A binder for this site on the antibiotic biosynthesis monooxygenase from Hahella has to read a chemically mixed surface. Helices and neighbouring loops present leucines, alanines, a proline and a methionine among acidic groups, histidines and an arginine. Covering the nonpolar parts risks burying polar groups without partners, so an antibody must balance close fit against hydrogen bonding and charge.

The target sequence: MIRIIIERYVDNSLEEHYETAAKRILQGAVQAPGFISGESLRDMQDSTHRVLLSTWATVQHWQQWHSSPQRHALMAELAPMLEREEKVTLLDHYD

The starting antibody Fv: VH: EVQLVESGGGLVQPGGSLRLSCEASEITISYNFMNWVRQAPGKGLEWVSIIYPSGSTYYADSVKGRFTISRDNSKNTMYLQMNSLRAEDTAVYYCARLDPKKGLEFWGQGTLVTVSS VL: QSVLTQPPSVSAAPGQKVTISCSGSSSNIGKLRVSWYQQLPGTAPKLLIYDNSKRPSGIPDRFSGSKSGTSATLGITGLQTGDEADYYCGTLGSGILATVFGGGTKLTVL

Predicted starting complex, target first:
Amino acid sequence: MIRIIIERYVDNSLEEHYETAAKRILQGAVQAPGFISGESLRDMQDSTHRVLLSTWATVQHWQQWHSSPQRHALMAELAPMLEREEKVTLLDHYD
Amino acid sequence: EVQLVESGGGLVQPGGSLRLSCEASEITISYNFMNWVRQAPGKGLEWVSIIYPSGSTYYADSVKGRFTISRDNSKNTMYLQMNSLRAEDTAVYYCARLDPKKGLEFWGQGTLVTVSS
Amino acid sequence: QSVLTQPPSVSAAPGQKVTISCSGSSSNIGKLRVSWYQQLPGTAPKLLIYDNSKRPSGIPDRFSGSKSGTSATLGITGLQTGDEADYYCGTLGSGILATVFGGGTKLTVL
Repeated sequence: MIRIIIERYVDNSLEEHYETAAKRILQGAVQAPGFISGESLRDMQDSTHRVLLSTWATVQHWQQWHSSPQRHALMAELAPMLEREEKVTLLDHYD
Repeated sequence: EVQLVESGGGLVQPGGSLRLSCEASEITISYNFMNWVRQAPGKGLEWVSIIYPSGSTYYADSVKGRFTISRDNSKNTMYLQMNSLRAEDTAVYYCARLDPKKGLEFWGQGTLVTVSS
Repeated sequence: QSVLTQPPSVSAAPGQKVTISCSGSSSNIGKLRVSWYQQLPGTAPKLLIYDNSKRPSGIPDRFSGSKSGTSATLGITGLQTGDEADYYCGTLGSGILATVFGGGTKLTVL
């Protein structure tokens, strides 16, 4: 199992539009092979800072979803609402 | 440079139909918020319709049920199917690309639709 | 009737300055970004100002925008005869990304 952190900074005037688009991407991810769980979180000190935590069976499953035509199309709606490109961090267990 | 080129305007009778086209270059229509905006002769700008990258479509109340926005991604072309046309639909029709943070950033040259007996 | 109200016309001499107002409400200008569009005679509109006060590339700094409360203002200094145009304010909707335009203001440079 691996953990994925996605960090986004959403334009202040587009939060409702962002949430609608982000829900569609999450709905796609839930159906993707290897998806285990996900949470959508908001930074309590910066309401524009949004964090998605997800758990995937393998790196290959995450990479297949992340590079998929489906995700690319859904991101085309969401990305214009961000202040900057999303940051993706892949995490594994050690020891 | 980004170019949007409308076509398909002309003279049509009330109750008739017409299909407008907007061909894009340097941007991909299916990745963008694409709009139709119209302007009646001597009048102001009126938003008509939008298609989202997701394919979701929305319309001004004045055209709901009569107009349909669509696209053909293989041709990088957006369409406006106009049915049950009325005299008040007489206008120059522009296609425009929306950046949600900026507004209608790119505009075509417009195509004239005249609805008259 | 537009929900964004602009004066129908304004005029000023070359070299002077002019302001064009856009009045709305707390549900639109009060909470939404304002854009301005310039439409020269016989041409398509173009984006002139976005995010209340920002200029796209290629727009000279004699064009300015501001917003206060439920009102927005386009300012033009150093007027040129080529500035003679119709000017529209606009906002995006909060539910769908529909553009709402003001009624437009005709600028005459005398």

Every structure and binding effect described here is computed, and none is measured. H: and L: mark the antibody's heavy and light chains, each numbered sequentially, while residues without a prefix, such as the histidine H17, belong to the target. Each variant is built on and compared with the incumbent, the best design up to that point.

The first variant is H:P100R/L:L97I. In the starting design, the CDR-H3 proline rests on L14 and P80, and the CDR-L3 leucine lies against H17. The pair is predicted to be strongly deleterious, and no reliable binding pose emerges. Arginine may be a poor occupant of a nonpolar patch, and isoleucine branches closer to the backbone than leucine, but the two effects cannot be separated.

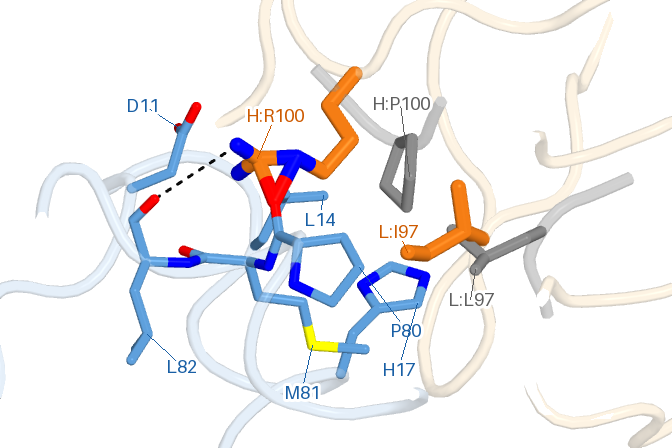
H:P100R/L:L97I near L14, H17 and P80, with old side chains in gray, new ones in orange and target residues in blue. Only one of the repeated predictions is pictured each time, with dashes for its possible hydrogen bonds; the discussion ignores those that don't recur across predictions.

In H:K101H/L:I96L, the outgoing lysine touches D11 and hydrogen-bonds to the backbone of L82, while the isoleucine only grazes H17. This variant comes out far behind in the prediction. The histidine contacts L14, M81 and the backbone of P80 instead, and L:L96 gains a backbone hydrogen bond to H17. These gains may not repay the loss of a long, positive side chain near D11.

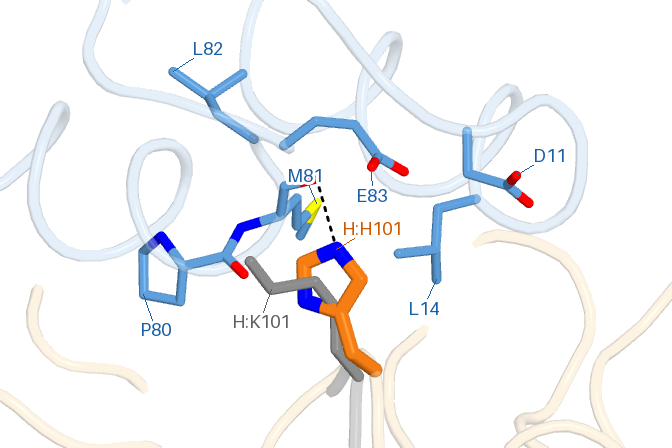
H:K101H among D11, L14, P80, M81 and L82.

H:Y52R/L:S94T replaces a CDR-H2 tyrosine lying against E77 and a serine whose backbone bonds to H17. The prediction is much worse, with no dependable complex to inspect. Arginine might seem a natural partner for E77, but charge matching evidently does not guarantee a fit.

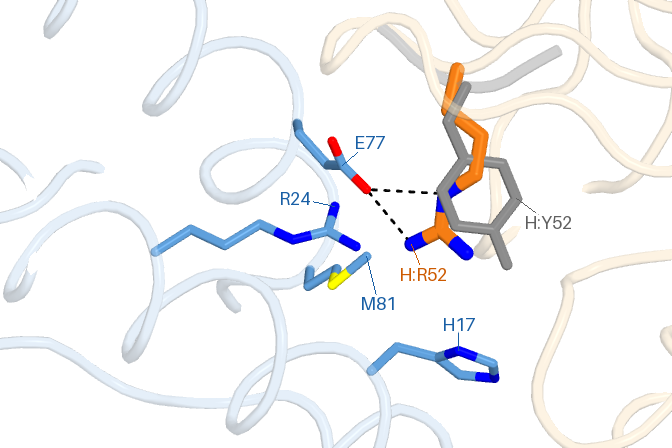
H:Y52R with H17, R24, E77 and M81.

Next comes H:S54N/H:P100L/L:G95F. The serine hydrogen-bonds to R24 and E77, the proline covers L14 and P80, and the glycine brushes H17. Together the mutations are predicted to be highly deleterious. Asparagine keeps a bond to E77 but not R24, leucine adds M81, and phenylalanine meets E16. Meanwhile H:Y31 loses A76 and H:P53 loses E77, suggesting that the larger side chains unsettle the fit along that helix.

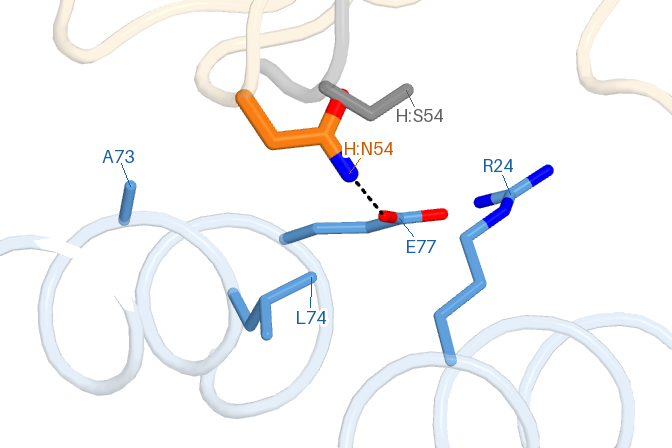
H:S54N beside R24, A73, L74 and E77.

H:S54P/L:S94G/L:G95L changes the same serine, the light-chain serine bonded to H17, and the glycine next to it. It comes out ahead in the prediction and becomes the incumbent. Proline gives up the hydrogen bonds and nestles against A73, L74 and E77. L:G94 preserves the backbone bond to H17, while L:L95 only skims E16 and H17. A rigid, nonpolar ring plausibly suits this helix face, though the light-chain mutations may share the credit.

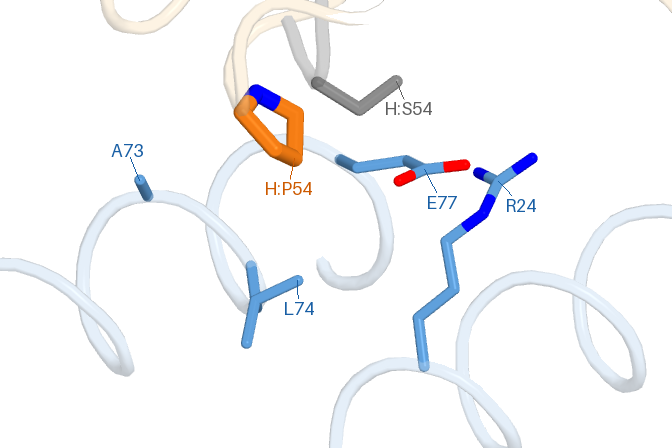
H:S54P with R24, A73, L74 and E77.

H:Y31F/L:G93D alters a CDR-H1 tyrosine, which now rests on A76, and a glycine at the fringe of H17. The combination is predicted to be beneficial and is carried forward. Phenylalanine lies against H72, and the aspartate finds no lasting partner. Elsewhere, H:Y52 reaches H17, H:P100 reaches M81 and H:K101 reaches L14, although the L:G94 bond to H17 drops out of this model. The gain may therefore reflect a snugger fit overall.

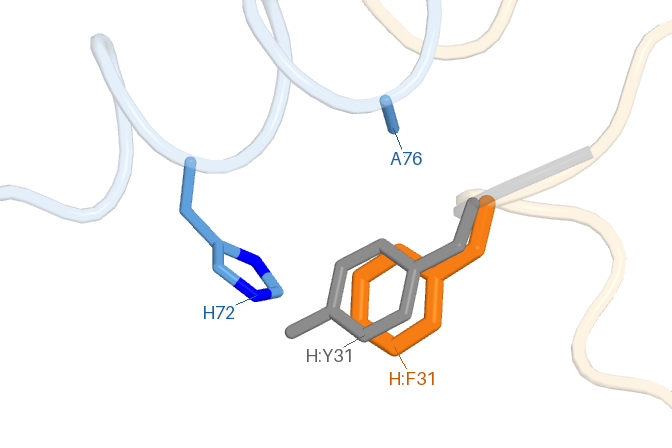
H:Y31F next to H72 and A76.

In H:Y52G/H:P53A/L:L95S, the tyrosine being replaced spans H17 and E77, and the proline covers A76 and E77. The leucine by now touches E16 and bonds to H17 through its backbone. The predicted result is a steep decline. Serine retains the leucine's contacts, but glycine holds nothing, alanine keeps only A76, and neighbouring H:P54 loses A73 and L74. Removing two rings probably leaves CDR-H2 less filled and less rigid.

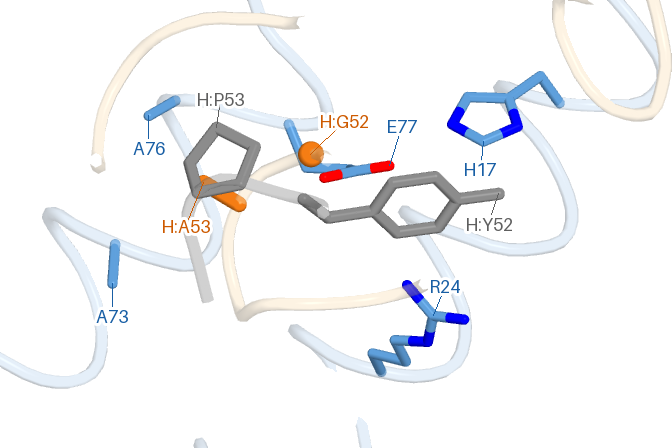
H:Y52G/H:P53A facing H17, A76 and E77.

H:P54A/L:L95N exchanges the proline on A73, L74 and E77 and the leucine beside E16 and H17. It falls well behind in the prediction. Alanine keeps A73 and makes a backbone bond to E77 but misses L74, and asparagine hardly engages the target. The contacts that H:Y52, H:P100 and H:K101 had gained disappear, and added backbone bonds from CDR-L3 to H17 apparently do not compensate.

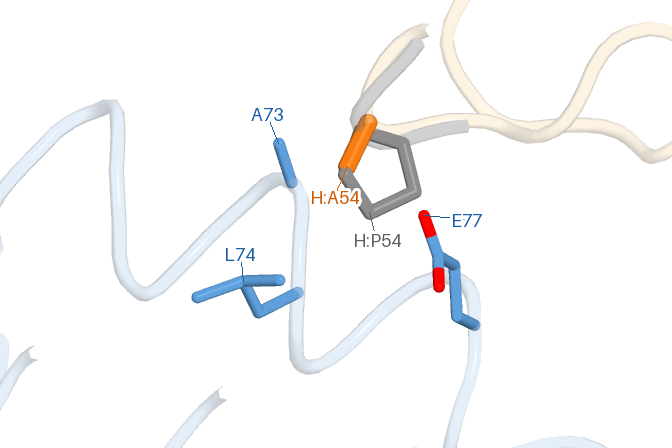
H:P54A near A73, L74 and E77.

H:P100S/H:K101P/L:L97F changes the proline over L14, P80 and M81, the lysine reaching D11, L14 and L82, and the leucine on H17. The effect is predicted to be severely deleterious, and the antibody cannot be placed with confidence. Serine offers less nonpolar surface and proline lacks lysine's amino group, so CDR-H3 may lose both kinds of grip.

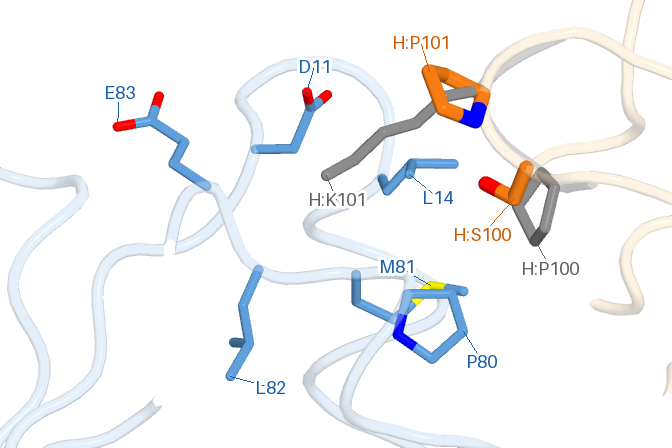
H:P100S/H:K101P laid onto the incumbent's pose, near D11, L14, P80, M81 and L82.

With H:P54F/L:L95F, phenylalanines replace the proline on A73, L74 and E77 and the leucine at E16 and H17. The prediction puts this variant far behind. H:F54 touches all three of the proline's partners, while L:F95 keeps the backbone bond to H17 but loses E16. The contacts explain little of so large a drop, and proline's restraint on the backbone may be part of what is missing.

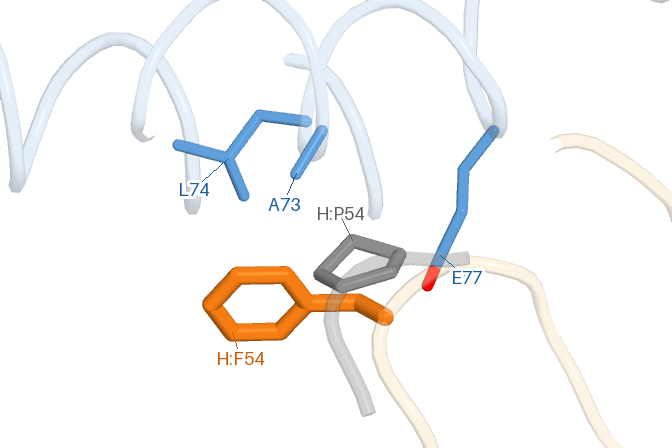
H:P54F against A73, L74 and E77.

L:I96R/L:L97I stays within CDR-L3, where the isoleucine grazes H17 and the leucine sits firmly against it. A large deleterious effect is predicted, without a trustworthy pose. This recurrence with L:L97I hints that leucine's shape matters, although the new arginine could also be responsible.

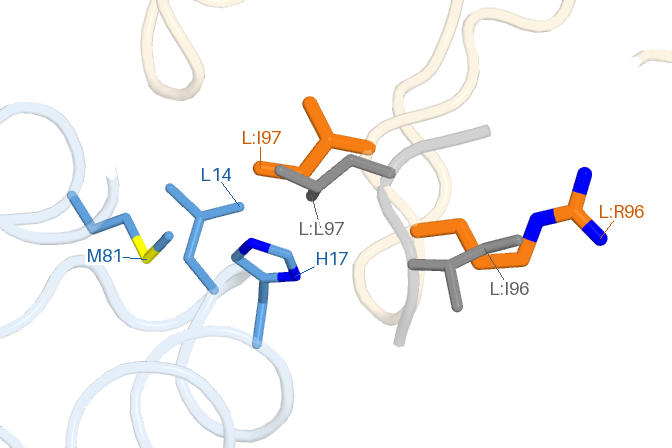
L:I96R/L:L97I around L14, H17 and M81.

H:S56E/H:Y58D puts two acids into CDR-H2, replacing a serine with no regular target contact and a tyrosine that just brushes R24. This variant comes out ahead in the prediction and takes over as incumbent. Glutamate lies against R24, while aspartate has no consistent partner. H:F31 picks up A76, and H:P54 lets go of A73. Negative charge near an arginine is a plausible benefit, though no salt bridge is modelled and neither mutation is tested alone.

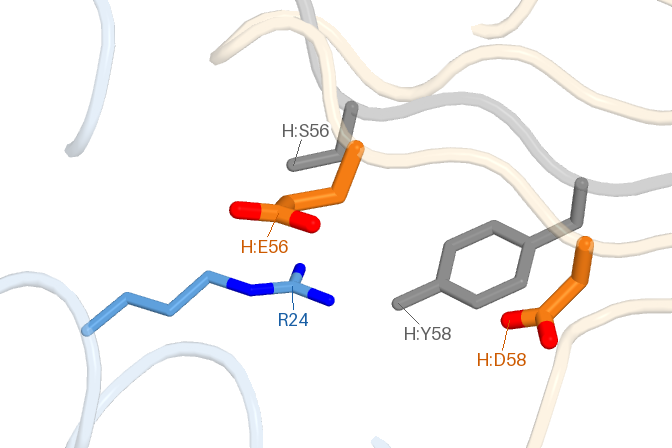
H:S56E/H:Y58D beside R24.

H:P54V/L:R33V replaces the proline, now on L74 and E77, and a CDR-L1 arginine that forms a salt bridge with D11 and a hydrogen bond with S13. The mutations are predicted to be sharply deleterious. H:V54 meets R24 and E77 instead of L74, and H:E56 loses R24. L:V33 scarcely reaches S13, so the lost salt bridge is a likely contributor.

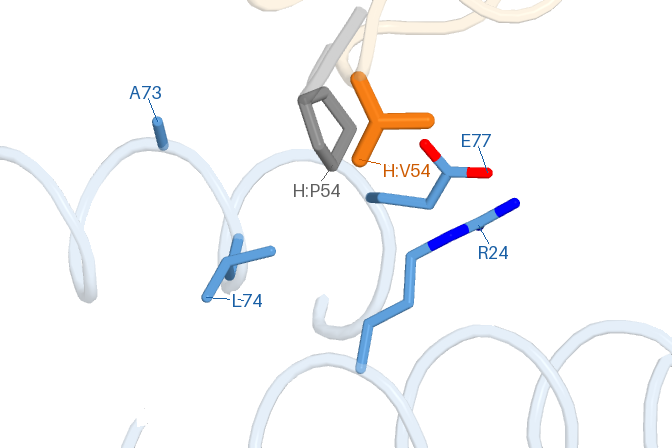
H:P54V with R24, A73, L74 and E77.

In H:P53E/L:G94L, the proline covers A76 and E77, and the glycine has a backbone-to-backbone bond with H17 in the incumbent. The variant trails badly in the prediction and yields no convincing pose. Glutamate could repel E77, and leucine could crowd a close backbone approach.

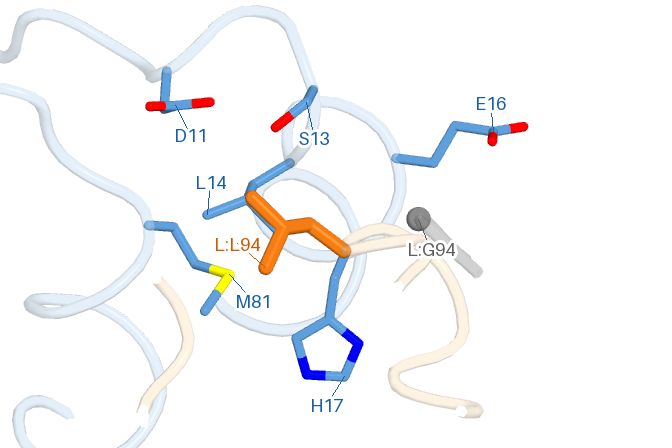
L:G94L laid onto the incumbent's pose, near S13, L14, E16 and H17.

H:Y52H/L:R33N swaps the tyrosine on H17 and the arginine holding D11 and S13 for smaller polar residues. Predicted binding suffers greatly. Histidine hydrogen-bonds to E77 and asparagine to S13, but the tyrosine's contact and the salt bridge are gone, and H:P100 loses M81. Short hydrogen-bonding groups seem unable to stand in for the reach of the originals.

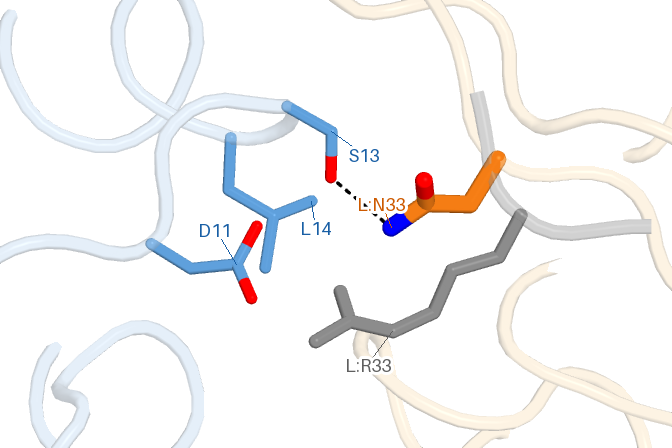
L:R33N near D11, S13 and L14.

H:P54S/L:G94S/L:L95G restores three starting residues, removing the proline on L74 and E77 and the two CDR-L3 residues bonded to H17. The reversion is predicted to be strongly deleterious. Serine again hydrogen-bonds to E77, and the backbone bonds to H17 shift to L:D93 and L:I96. H:Y52 loses H17 and H:P100 loses M81, which suggests that the replaced trio helps seat the wider interface.

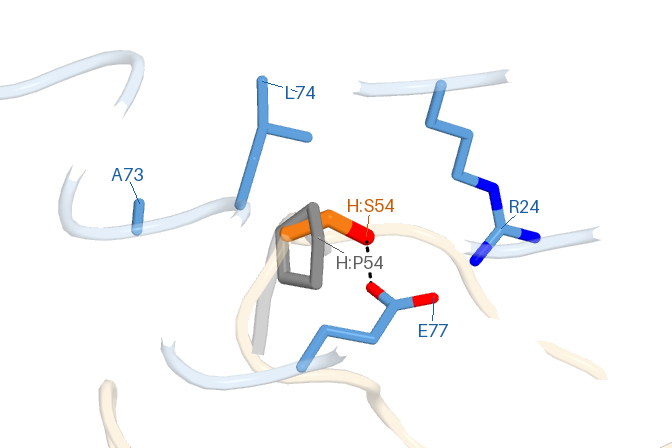
H:P54S alongside R24, A73, L74 and E77.

H:Y52G/H:P53A/H:E56T changes the tyrosine on H17, the proline on A76 and E77, and the glutamate on R24. It comes out a long way behind in the prediction. Alanine and threonine keep their predecessors' partners, while glycine only brushes E77. The missing aromatic ring is the most visible loss, but loop rigidity and charge may count too.

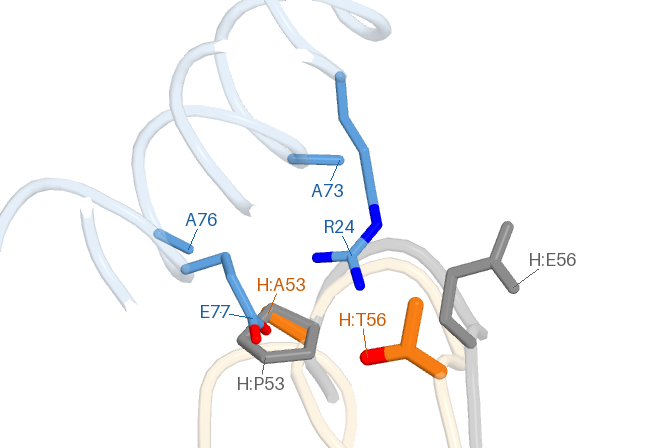
H:P53A/H:E56T with R24, A76 and E77.

H:P100A/L:R33K/L:L92R replaces the proline over L14, P80 and M81, the arginine at D11 and S13, and a leucine that grazes L14. The set is predicted to be very deleterious. L:K33 preserves the salt bridge and L:R92 bonds to S13, but alanine makes only glancing contact with the proline's patch, and H:K101 loses D11. Keeping the salt bridge is apparently not enough with that patch poorly covered.

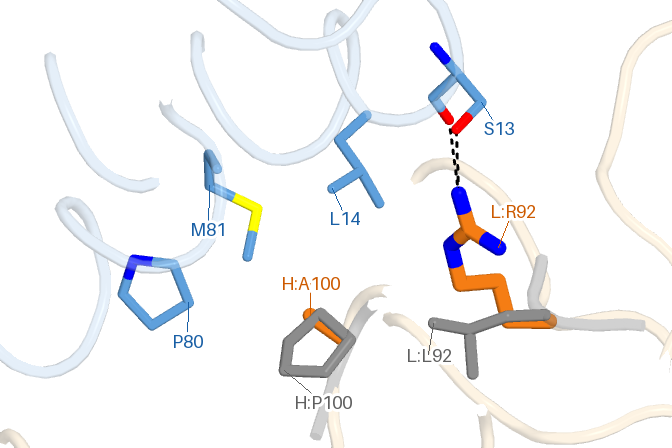
H:P100A/L:L92R near S13, L14, P80 and M81.

The best design overall carries H:Y31F/H:S54P/H:S56E/H:Y58D and L:G93D/L:S94G/L:G95L. It comes out far ahead of the start in the prediction, with a confidently modelled interface.

Its sequence: VH: EVQLVESGGGLVQPGGSLRLSCEASEITISFNFMNWVRQAPGKGLEWVSIIYPPGETDYADSVKGRFTISRDNSKNTMYLQMNSLRAEDTAVYYCARLDPKKGLEFWGQGTLVTVSS VL: QSVLTQPPSVSAAPGQKVTISCSGSSSNIGKLRVSWYQQLPGTAPKLLIYDNSKRPSGIPDRFSGSKSGTSATLGITGLQTGDEADYYCGTLDGLILATVFGGGTKLTVL

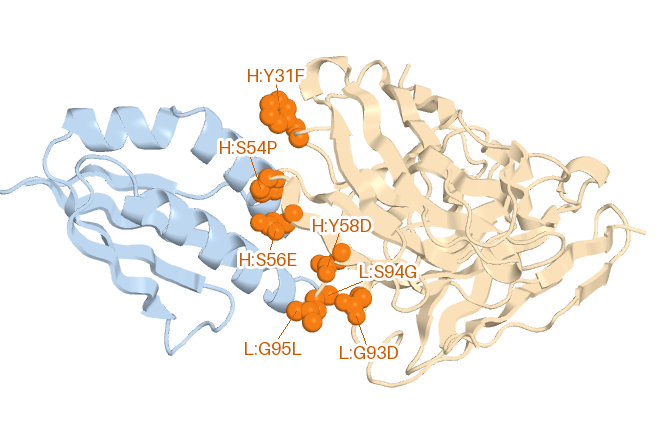
The final complex, with the target in pale blue, the binder in pale orange and side chains that differ from the start as orange spheres.

What the predictions favor for this target is compact nonpolar cover bordered by matching charges, though mutations always arrive in groups and each single preference is an inference. The helix running from H72 to E77 is met by aromatic rings at H:F31 and H:F33 and by prolines at H:P53 and H:P54. H:P100 covers L14, P80 and M81. H17 takes an aromatic ring from H:Y52, a leucine from L:L97, and backbone hydrogen bonds from L:G94 and L:L95. Around D11 the predictions prefer long, positive side chains, with L:R33 making the salt bridge and H:K101 also reaching the backbone of L82. Near R24 they prefer acidic character, with H:E56 in contact.

The changes to avoid, by the same predictions, are replacing those prolines with either smaller or bulkier residues, removing the ring at H:Y52, shortening the basic side chains near D11, and reshaping L:L97. Extra hydrogen bonds are a poor guide here, since several variants gain them and still fall far behind in predicted binding.